The target is an EthD domain-containing protein from Dothideomycetes.

Target sequence: MPVIYTVLYPKGSVFDADYYANKHMPMALDLLPESLLGYKVYSFPDDAPFAIQCDTEFVSDEAFAGWKDGEVGKKLLEDLKKFSTEAPVIMRRTQLASST

Starting nanobody, numbered sequentially: QVQLVESGGGLVQAGGSLRLSCAVSGRTFNIRAAGWFRQAPGKEREFVATISFTTDVTLYADSVKGRFTISRDTAKNMVFLQMNSLKIEDTALYYCAVQLRRRPGLLLRASGYDYWGQGTQVTVSS

The predicted pose of the binder on its target:
């Protein structure tokens, strides 16, 4: 069953949303061809506690855990410097309810 | 609506090098990735290398990392596979293929590729 990890970047970040949406996340998708199934990037109003949310869909929790310690994780961590001054908060989420 | 023609195969001694070329023609503006796959006698077609046309990210099978390099020439619509330090087990029919639409999870799978060339034979001798 695919799983969702929500990535949140704090409001205090100096954040390059165009780079993130058009360079970083497409690169992440290409670097993780068997583990990352897709993503959605959201921005927030200036008064929100976070600047950017990215929902990432992975094939499994193991697939999510497996990339962080390898070459892909190192590359994506190094790329962070190009779009954010702050590290994100990453949370696995479980849907509890839906009206649809 | 996309045609692929491979070239550059042949007979080479172990430790040698070959450069494969893939000429891509037709409606090429929608290509998202190009890859190389290979099939040895009695084996299933296996992934060798791929390059994303969106990001220029390159990916390789573990068996060829450090020895093979995929590249492309956008102006000429060419995709290349530079094969160095060739081994006997690299002997196979090598296919070029393109993916027209991003299919998550399928960049390393033959099933994710829409158009294929006829292949070029690479034979590595001892």
């Amino acid at each position: 069953m695919p799983v969702i990890y929500t990535v949140l970047y704090p409001k205090g970040s100096v954040f390059d949303a165009d780079y993130y949406a058009n360079k970083h996340m497409p690169m992440a998708l290409d670097l993780l061809p068997e583990s990352l199934l897709g993503y959605k990037v959201y921005s927030f109003p200036d008064d929100a506690p976070f600047a950017i949310q990215c929902d990432t869909e992975f094939v499994s929790d193991e697939a999510f855990a497996g990339w962080k310690d390898g070459e892909v994780g190192k590359k994506l961590l190094e790329d962070l410097k190009k779009f954010s001054t702050e590290a994100p908060v990453i949370m696995r989420r479980t849907q509890l309810a839906s009206s649809t | 609506q996309v045609q692929l023609v491979e070239s550059g195969g042949g007979l080479v001694q172990a430790g040698g090098s070959l450069r494969l070329s893939c000429a891509v023609s037709g409606r090429t503006f929608n290509i998202r990735a190009a890859g190389w796959f290979r099939q040895a006698p009695g084996k299933e077609r296996e992934f060798v290398a791929t390059i994303s046309f969106t990001t220029d990210v390159t990916l390789y099978a573990d068996s060829v990392k450090g020895r093979f390099t995929i590249s492309r020439d956008t102006a000429k619509n060419m995709v290349f596979l530079q094969m160095n330090s060739l081994k006997i087990e690299d002997t196979a029919l090598y296919y070029c293929a393109v993916q027209l639409r991003r299919r998550p999870g399928l960049l390393l799978r033959a099933s994710g590729y829409d158009y294929w060339g006829q292949g070029t034979q690479v034979t590595v001798s001892s």

All structures and binding effects here are computed, so experiments might tell a different story.

## Variant 1

What happens with T to R at position 55, L to D at 59 and L to I at 107? The binder's T55 touches target P26 and M27 and hydrogen-bonds to D30, while both leucines rest on target P33.

The swaps are predicted to destabilize the complex severely, and no reliable binding arrangement emerges. Arginine may crowd the threonine's site, and aspartate is a poor partner for a nonpolar proline ring.

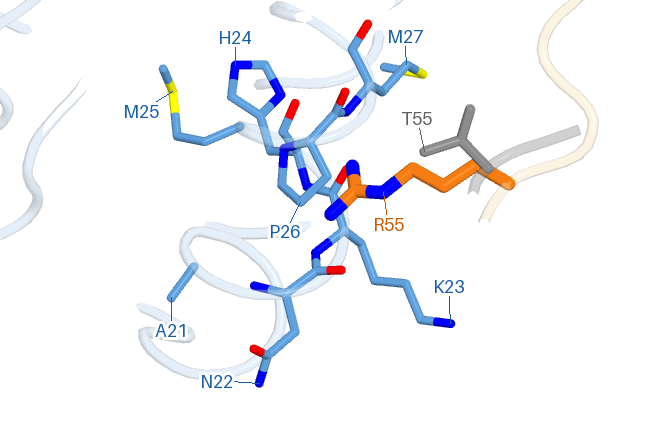
T to R at position 55, overlaid on the earlier pose near target P26 and M27, with the old side chain gray, the new orange and the target blue. Only one of the repeated predictions is pictured each time, with dashes for its possible hydrogen bonds; a bond that most other predictions lack is treated as absent in the text.

## Variant 2

Can the binder take R to L at position 102, P to V at 104 and L to F at 108? R102 touches target L29 and forms a salt bridge with D30, P104 meets target L37, and L108 lies against target P33 and E34.

This variant is predicted to bind far worse, with no clear placement. Losing the salt bridge may contribute, though the swaps cannot be judged separately.

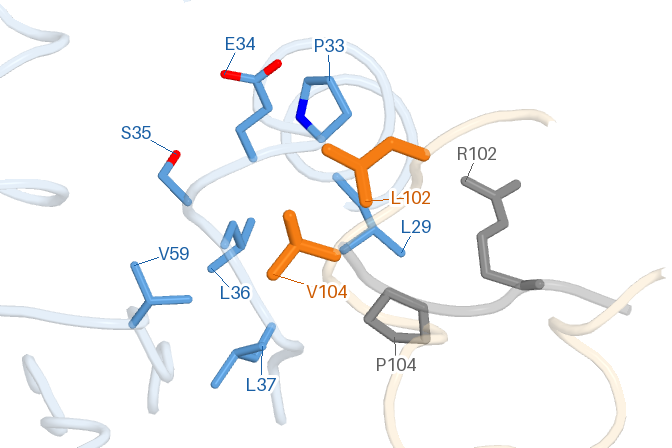
R to L at position 102 and P to V at 104, near target L29 and L37.

## Variant 3

How about S to N at position 52, T to V at 55 and L to R at 59? The hydroxyls of S52 and T55 bond to target D30, and L59 touches target P33.

The combination is predicted to be highly damaging, leaving the docking uncertain. Valine has threonine's shape without its hydroxyl, so D30 probably loses a partner.

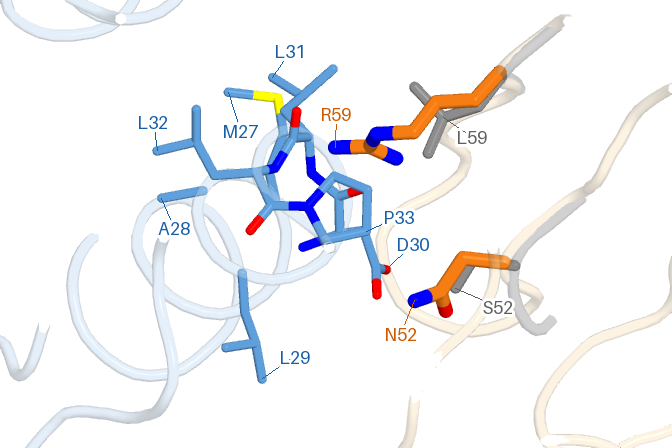
S to N at position 52 and L to R at 59, overlaid on the earlier pose beside target D30 and P33.

## Variant 4

Does R to Y at position 32 matter, when this CDR1 arginine has no lasting contact with the target?

The swap is predicted to stabilize the complex greatly, and this variant becomes the current lead. Y32 hydrogen-bonds to target D30, and binder R102 gains a bond to the backbone of target L37. The rigid ring likely holds its hydroxyl where the carboxylate can use it.

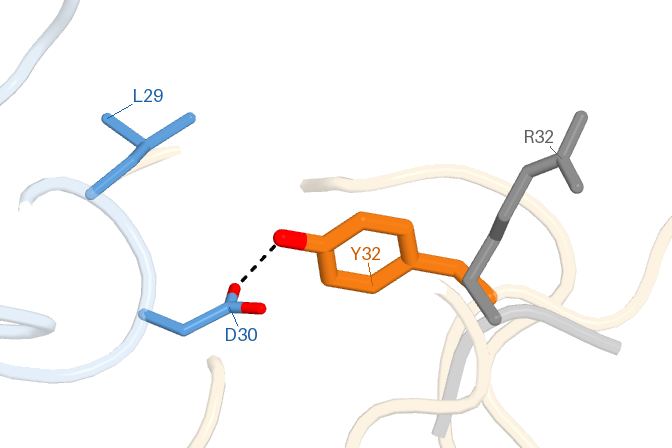
R to Y at position 32, beside target L29 and D30.

## Variant 5

What follows from A to V at position 34, R to G at 101 and A to V at 110? None of these binder residues steadily touches the target.

Binding is predicted to be worse than with the current lead. The new residues also stay off the target. Y32 now leans on target D30, but S52 loses its packing there, and R102 loses its bond to target L37. An indirect change in loop shape may be responsible.

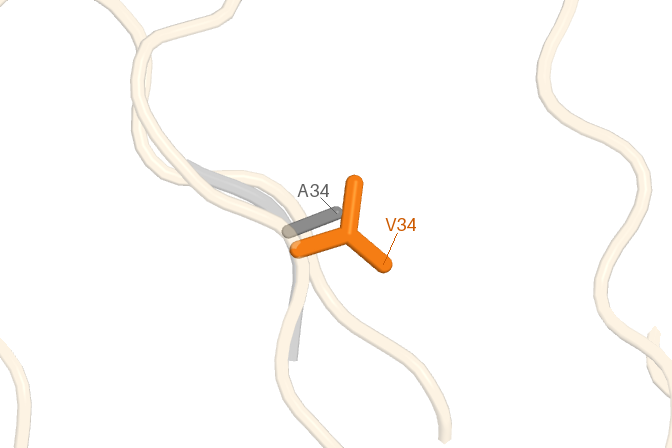
A to V at position 34, with no target residue near enough to draw.

## Variant 6

How do rings fare, with S to H at position 52, L to Y at 59 and R to F at 102? S52 bonds to target D30, L59 meets target P33, and R102 touches target L29 while bonding to the backbone of L36 and L37.

They are predicted to destabilize the complex sharply, and no trustworthy pose results. Phenylalanine cannot supply those hydrogen bonds, and histidine may be too bulky beside D30.

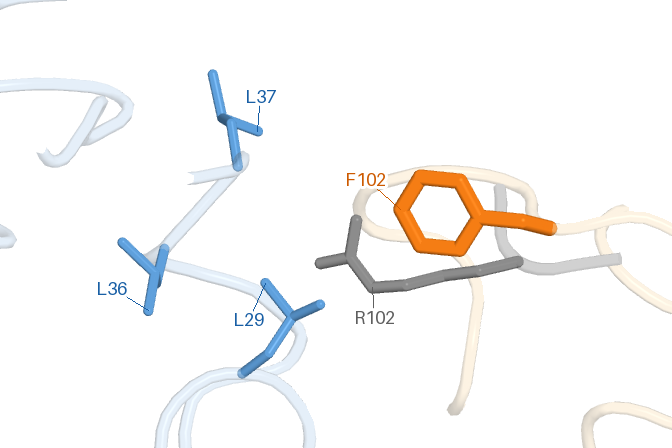
R to F at position 102, overlaid on the earlier pose near target L29, L36 and L37.

## Variant 7

What about Y to V at position 32, R to E at 102 and L to I at 108? Y32 bonds to target D30, R102 to the target backbone, and L108 covers target P33 and E34.

This set is predicted to bind much worse, and its position is unresolved. Plausibly it suffers from losing the tyrosine hydroxyl and bringing a negative charge near D30.

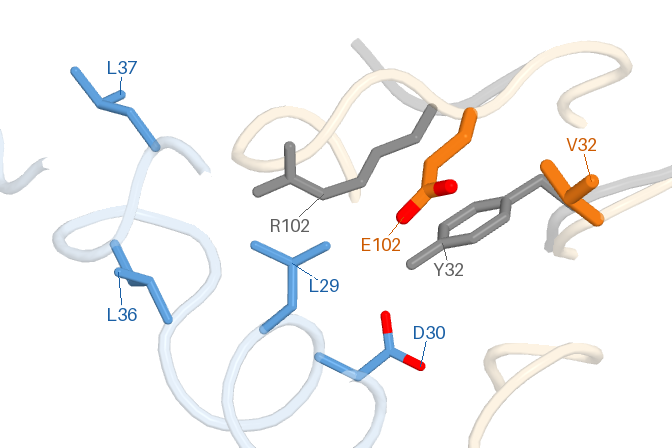
Y to V at position 32 and R to E at 102, overlaid on the earlier pose near target D30 and L37.

## Variant 8

Where do V to L at position 57, G to L at 105 and L to H at 108 leave the design? V57 touches target D30 and L31, G105 shares a backbone hydrogen bond with target P33, and L108 contacts target P33 and E34.

Together they are predicted to be very damaging. With no dependable structure, crowding and weaker nonpolar contact at P33 are only possibilities.

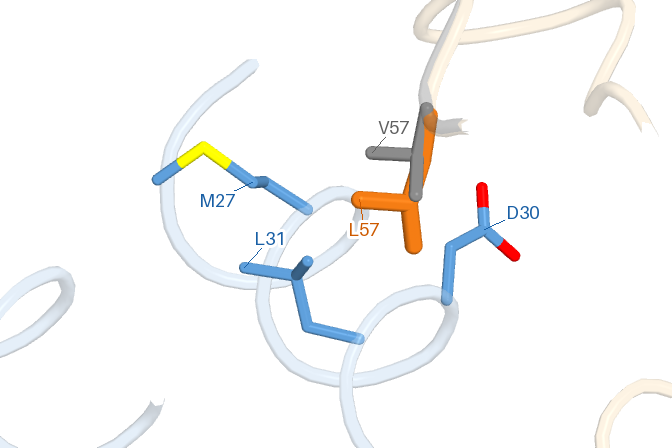
V to L at position 57, overlaid on the earlier pose by target M27, D30 and L31.

## Variant 9

What comes of S to F at position 52, T to A at 54 and L to I at 59? S52 bonds to target D30, T54 grazes target P26 and D30, and L59 rests on target P33.

The variant is predicted to bind worse. F52 touches D30 without a hydrogen bond, A54 has no steady contact, and I59 reaches target L31 as well as P33. The extra packing apparently fails to repay the lost bond.

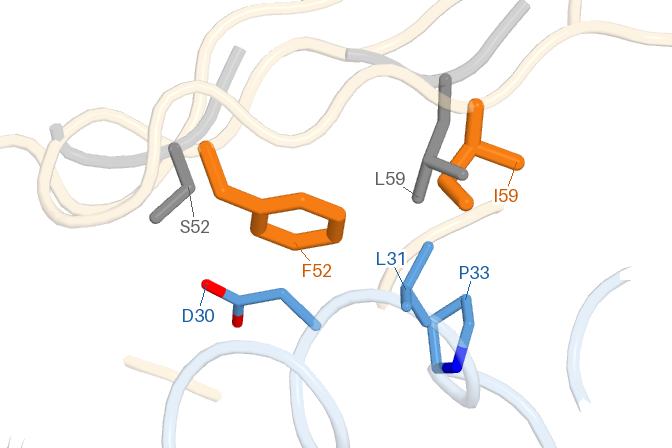
S to F at position 52 and L to I at 59, with target D30, L31 and P33.

## Variant 10

How does the complex respond to A to V at position 34, T to R at 54 and T to S at 55? A34 has no steady target contact, T54 only brushes target P26 and D30, and T55 touches target P26 and M27 while bonding to D30.

These swaps are predicted to be advantageous, and all carry into the current lead. R54 lies against P26, S55 keeps the D30 bond, and V34 stays off the target. Binder Y32 adds packing on D30, and binder V57 on M27. Wider contact with the hydroxyl preserved may explain the gain.

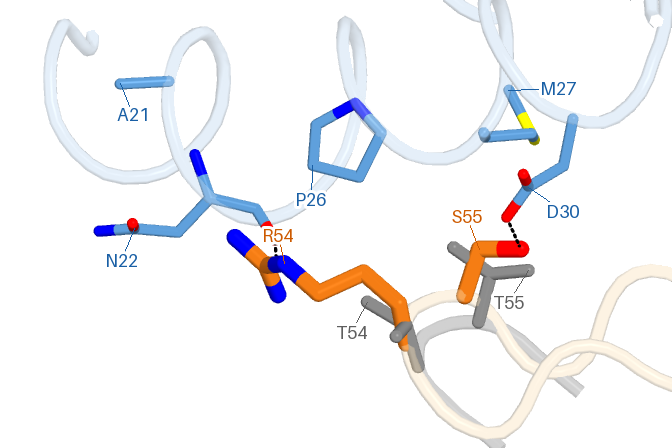
T to R at position 54 and T to S at 55, near target P26, M27 and D30.

## Variant 11

Does L to V at position 108 make a difference, where leucine sits against target P33 and E34?

Shortening this side chain is predicted to destabilize the complex. V108 keeps both partners and binder L107 gains contact with target D30, so the contacts do not explain the loss.

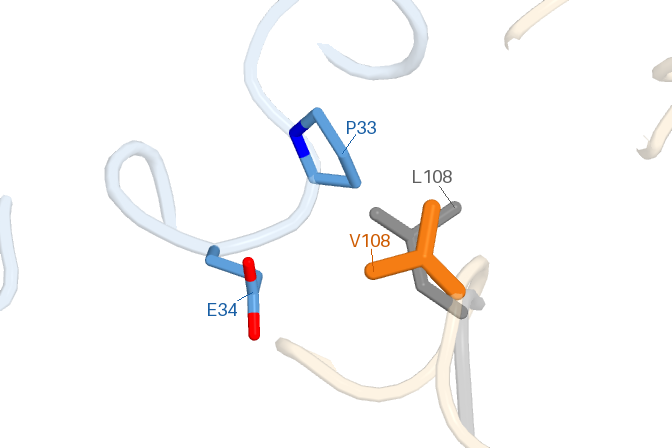
L to V at position 108, beside target P33 and E34.

## Variant 12

What results from R to Y at position 102, G to R at 105 and A to V at 110? R102 touches target L29 and bonds to the L37 backbone, G105 skims target P33 and L37, and A110 has no steady target partner.

Much worse binding is predicted. Y102 keeps L29 but bonds to target D30, while R105 meets L37. Binder P104 and L107 gain contacts, yet Y32 lets go of D30 and S55 leaves target P26. Disruption around D30 is a likely cost.

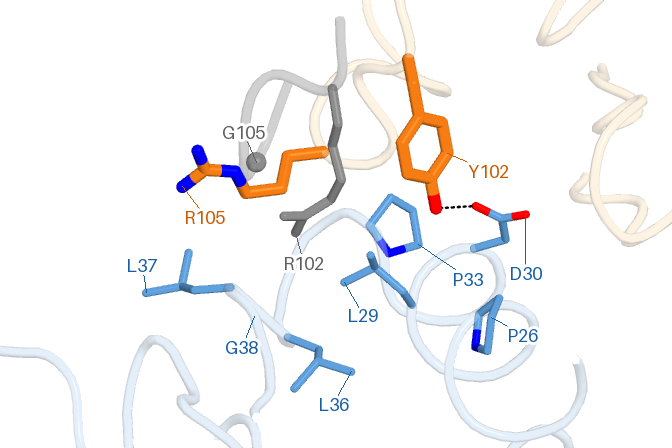
R to Y at position 102 and G to R at 105, near target L29, D30 and L37.

## Variant 13

Can the design accommodate S to Y at position 55, L to P at 59 and L to I at 108? S55 touches target P26 and bonds to D30; both leucines contact target P33, and L108 also meets target E34.

The trio is predicted to be severely damaging, with no convincing fit. Tyrosine may be too large here, and proline could distort the binder's backbone.

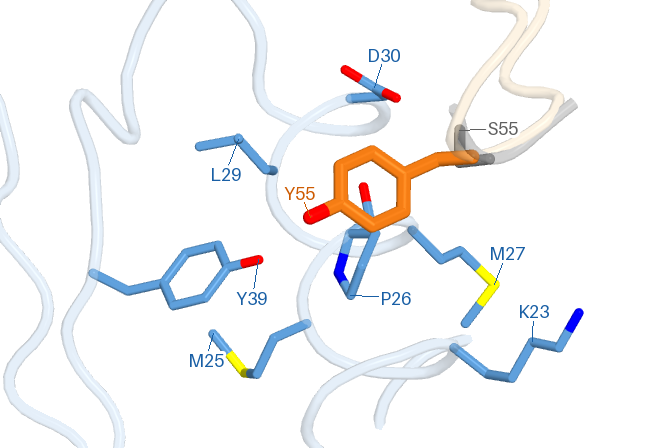
S to Y at position 55, overlaid on the earlier pose near target P26 and D30.

## Variant 14

What does S to I at position 55 do alone, where serine touches target P26 and bonds to D30?

It is predicted to destabilize the complex greatly, and the binder cannot be placed reliably. Since serine and threonine both fit, this site probably needs a small side chain with a hydroxyl.

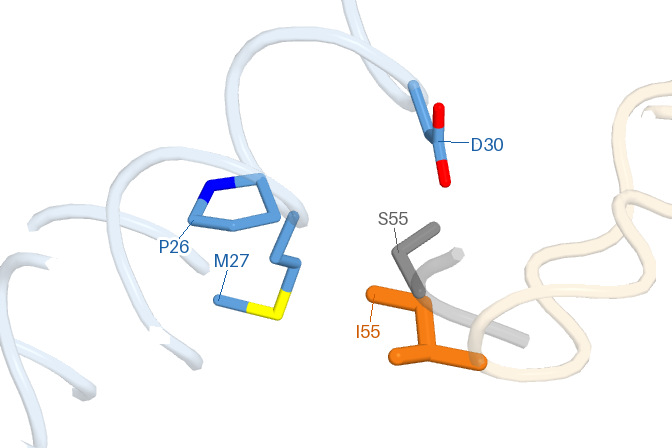
S to I at position 55, with target P26, M27 and D30.

## Variant 15

What if R to Y at position 102 and G to R at 105 come with L to G at 106? R102 engages target L29 and the L37 backbone, G105 lightly touches target P33 and L37, and L106 has no lasting target contact.

This variant is predicted to bind better and becomes the current lead. Y102 rests on L29 and L37 and keeps the backbone bond, while R105 touches L37 and forms a salt bridge with target E34. Binder P104 gains L37, and binder L107 gains target D30.

G106 makes no steady contact, but may let CDR3 bend to seat its neighbors. Variant 12 also differs at position 110, so glycine cannot take sole credit.

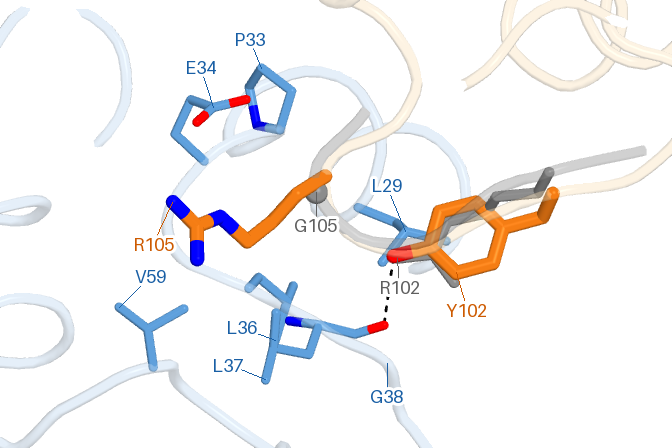
R to Y at position 102 and G to R at 105, near target L29, E34 and L37.

## Variant 16

How do Y to R at position 102, L to Y at 108 and R to M at 109 play out? Y102 lies on target L29 and L37, L108 covers target P33 and E34, and R109 pairs with E34's charge.

The swaps are predicted to be strongly damaging. R102 touches L29 and bonds to its backbone but misses L37, Y108 keeps both partners, and M109 loses the salt bridge. Binder R105 also slips off L37, and binder L107 off P33. These losses probably add up to a looser CDR3 grip.

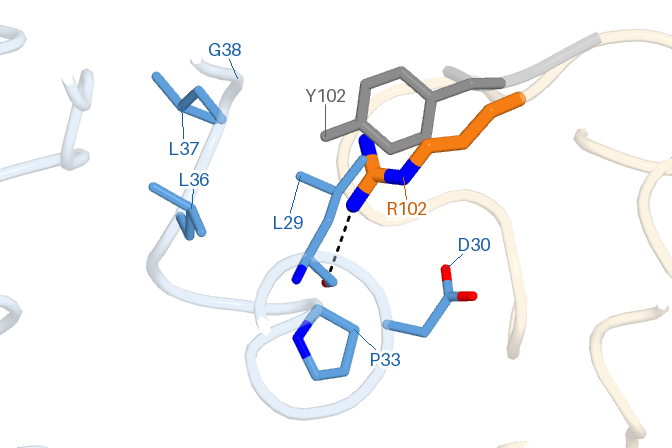
Y to R at position 102, near target L29, D30 and L37.

## What the predictions favor

The best design is variant 15, which includes the swaps from variants 4 and 10 and is predicted to bind far better than the start.

Final sequence: QVQLVESGGGLVQAGGSLRLSCAVSGRTFNIYAVGWFRQAPGKEREFVATISFRSDVTLYADSVKGRFTISRDTAKNMVFLQMNSLKIEDTALYYCAVQLRYRPRGLLRASGYDYWGQGTQVTVSS

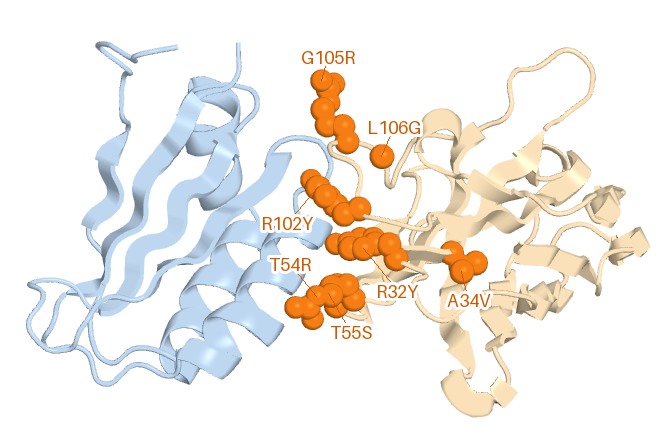
The whole final complex, with the target pale blue, the binder pale orange and side chains that differ from the start as orange spheres.

The predictions favor surrounding the target's helical D30 with hydroxyls: tyrosine at binder position 32 and small donors at 52 and 55. Alongside them, R54 meets target P26 and the N22 backbone, and nonpolar V57 covers target M27 and L31. Leucines at 59, 107 and 108 suit target P33, Y102 and P104 suit target L37, and arginines at 105 and 109 complement target E34.

They disfavor bulky or hydroxyl-free residues at 52 and 55, a shorter side chain at 108, and combinations that strip partners from D30 or E34. Only the swaps at 32, 55 and 108 include stand-alone tests, so the other preferences are less certain.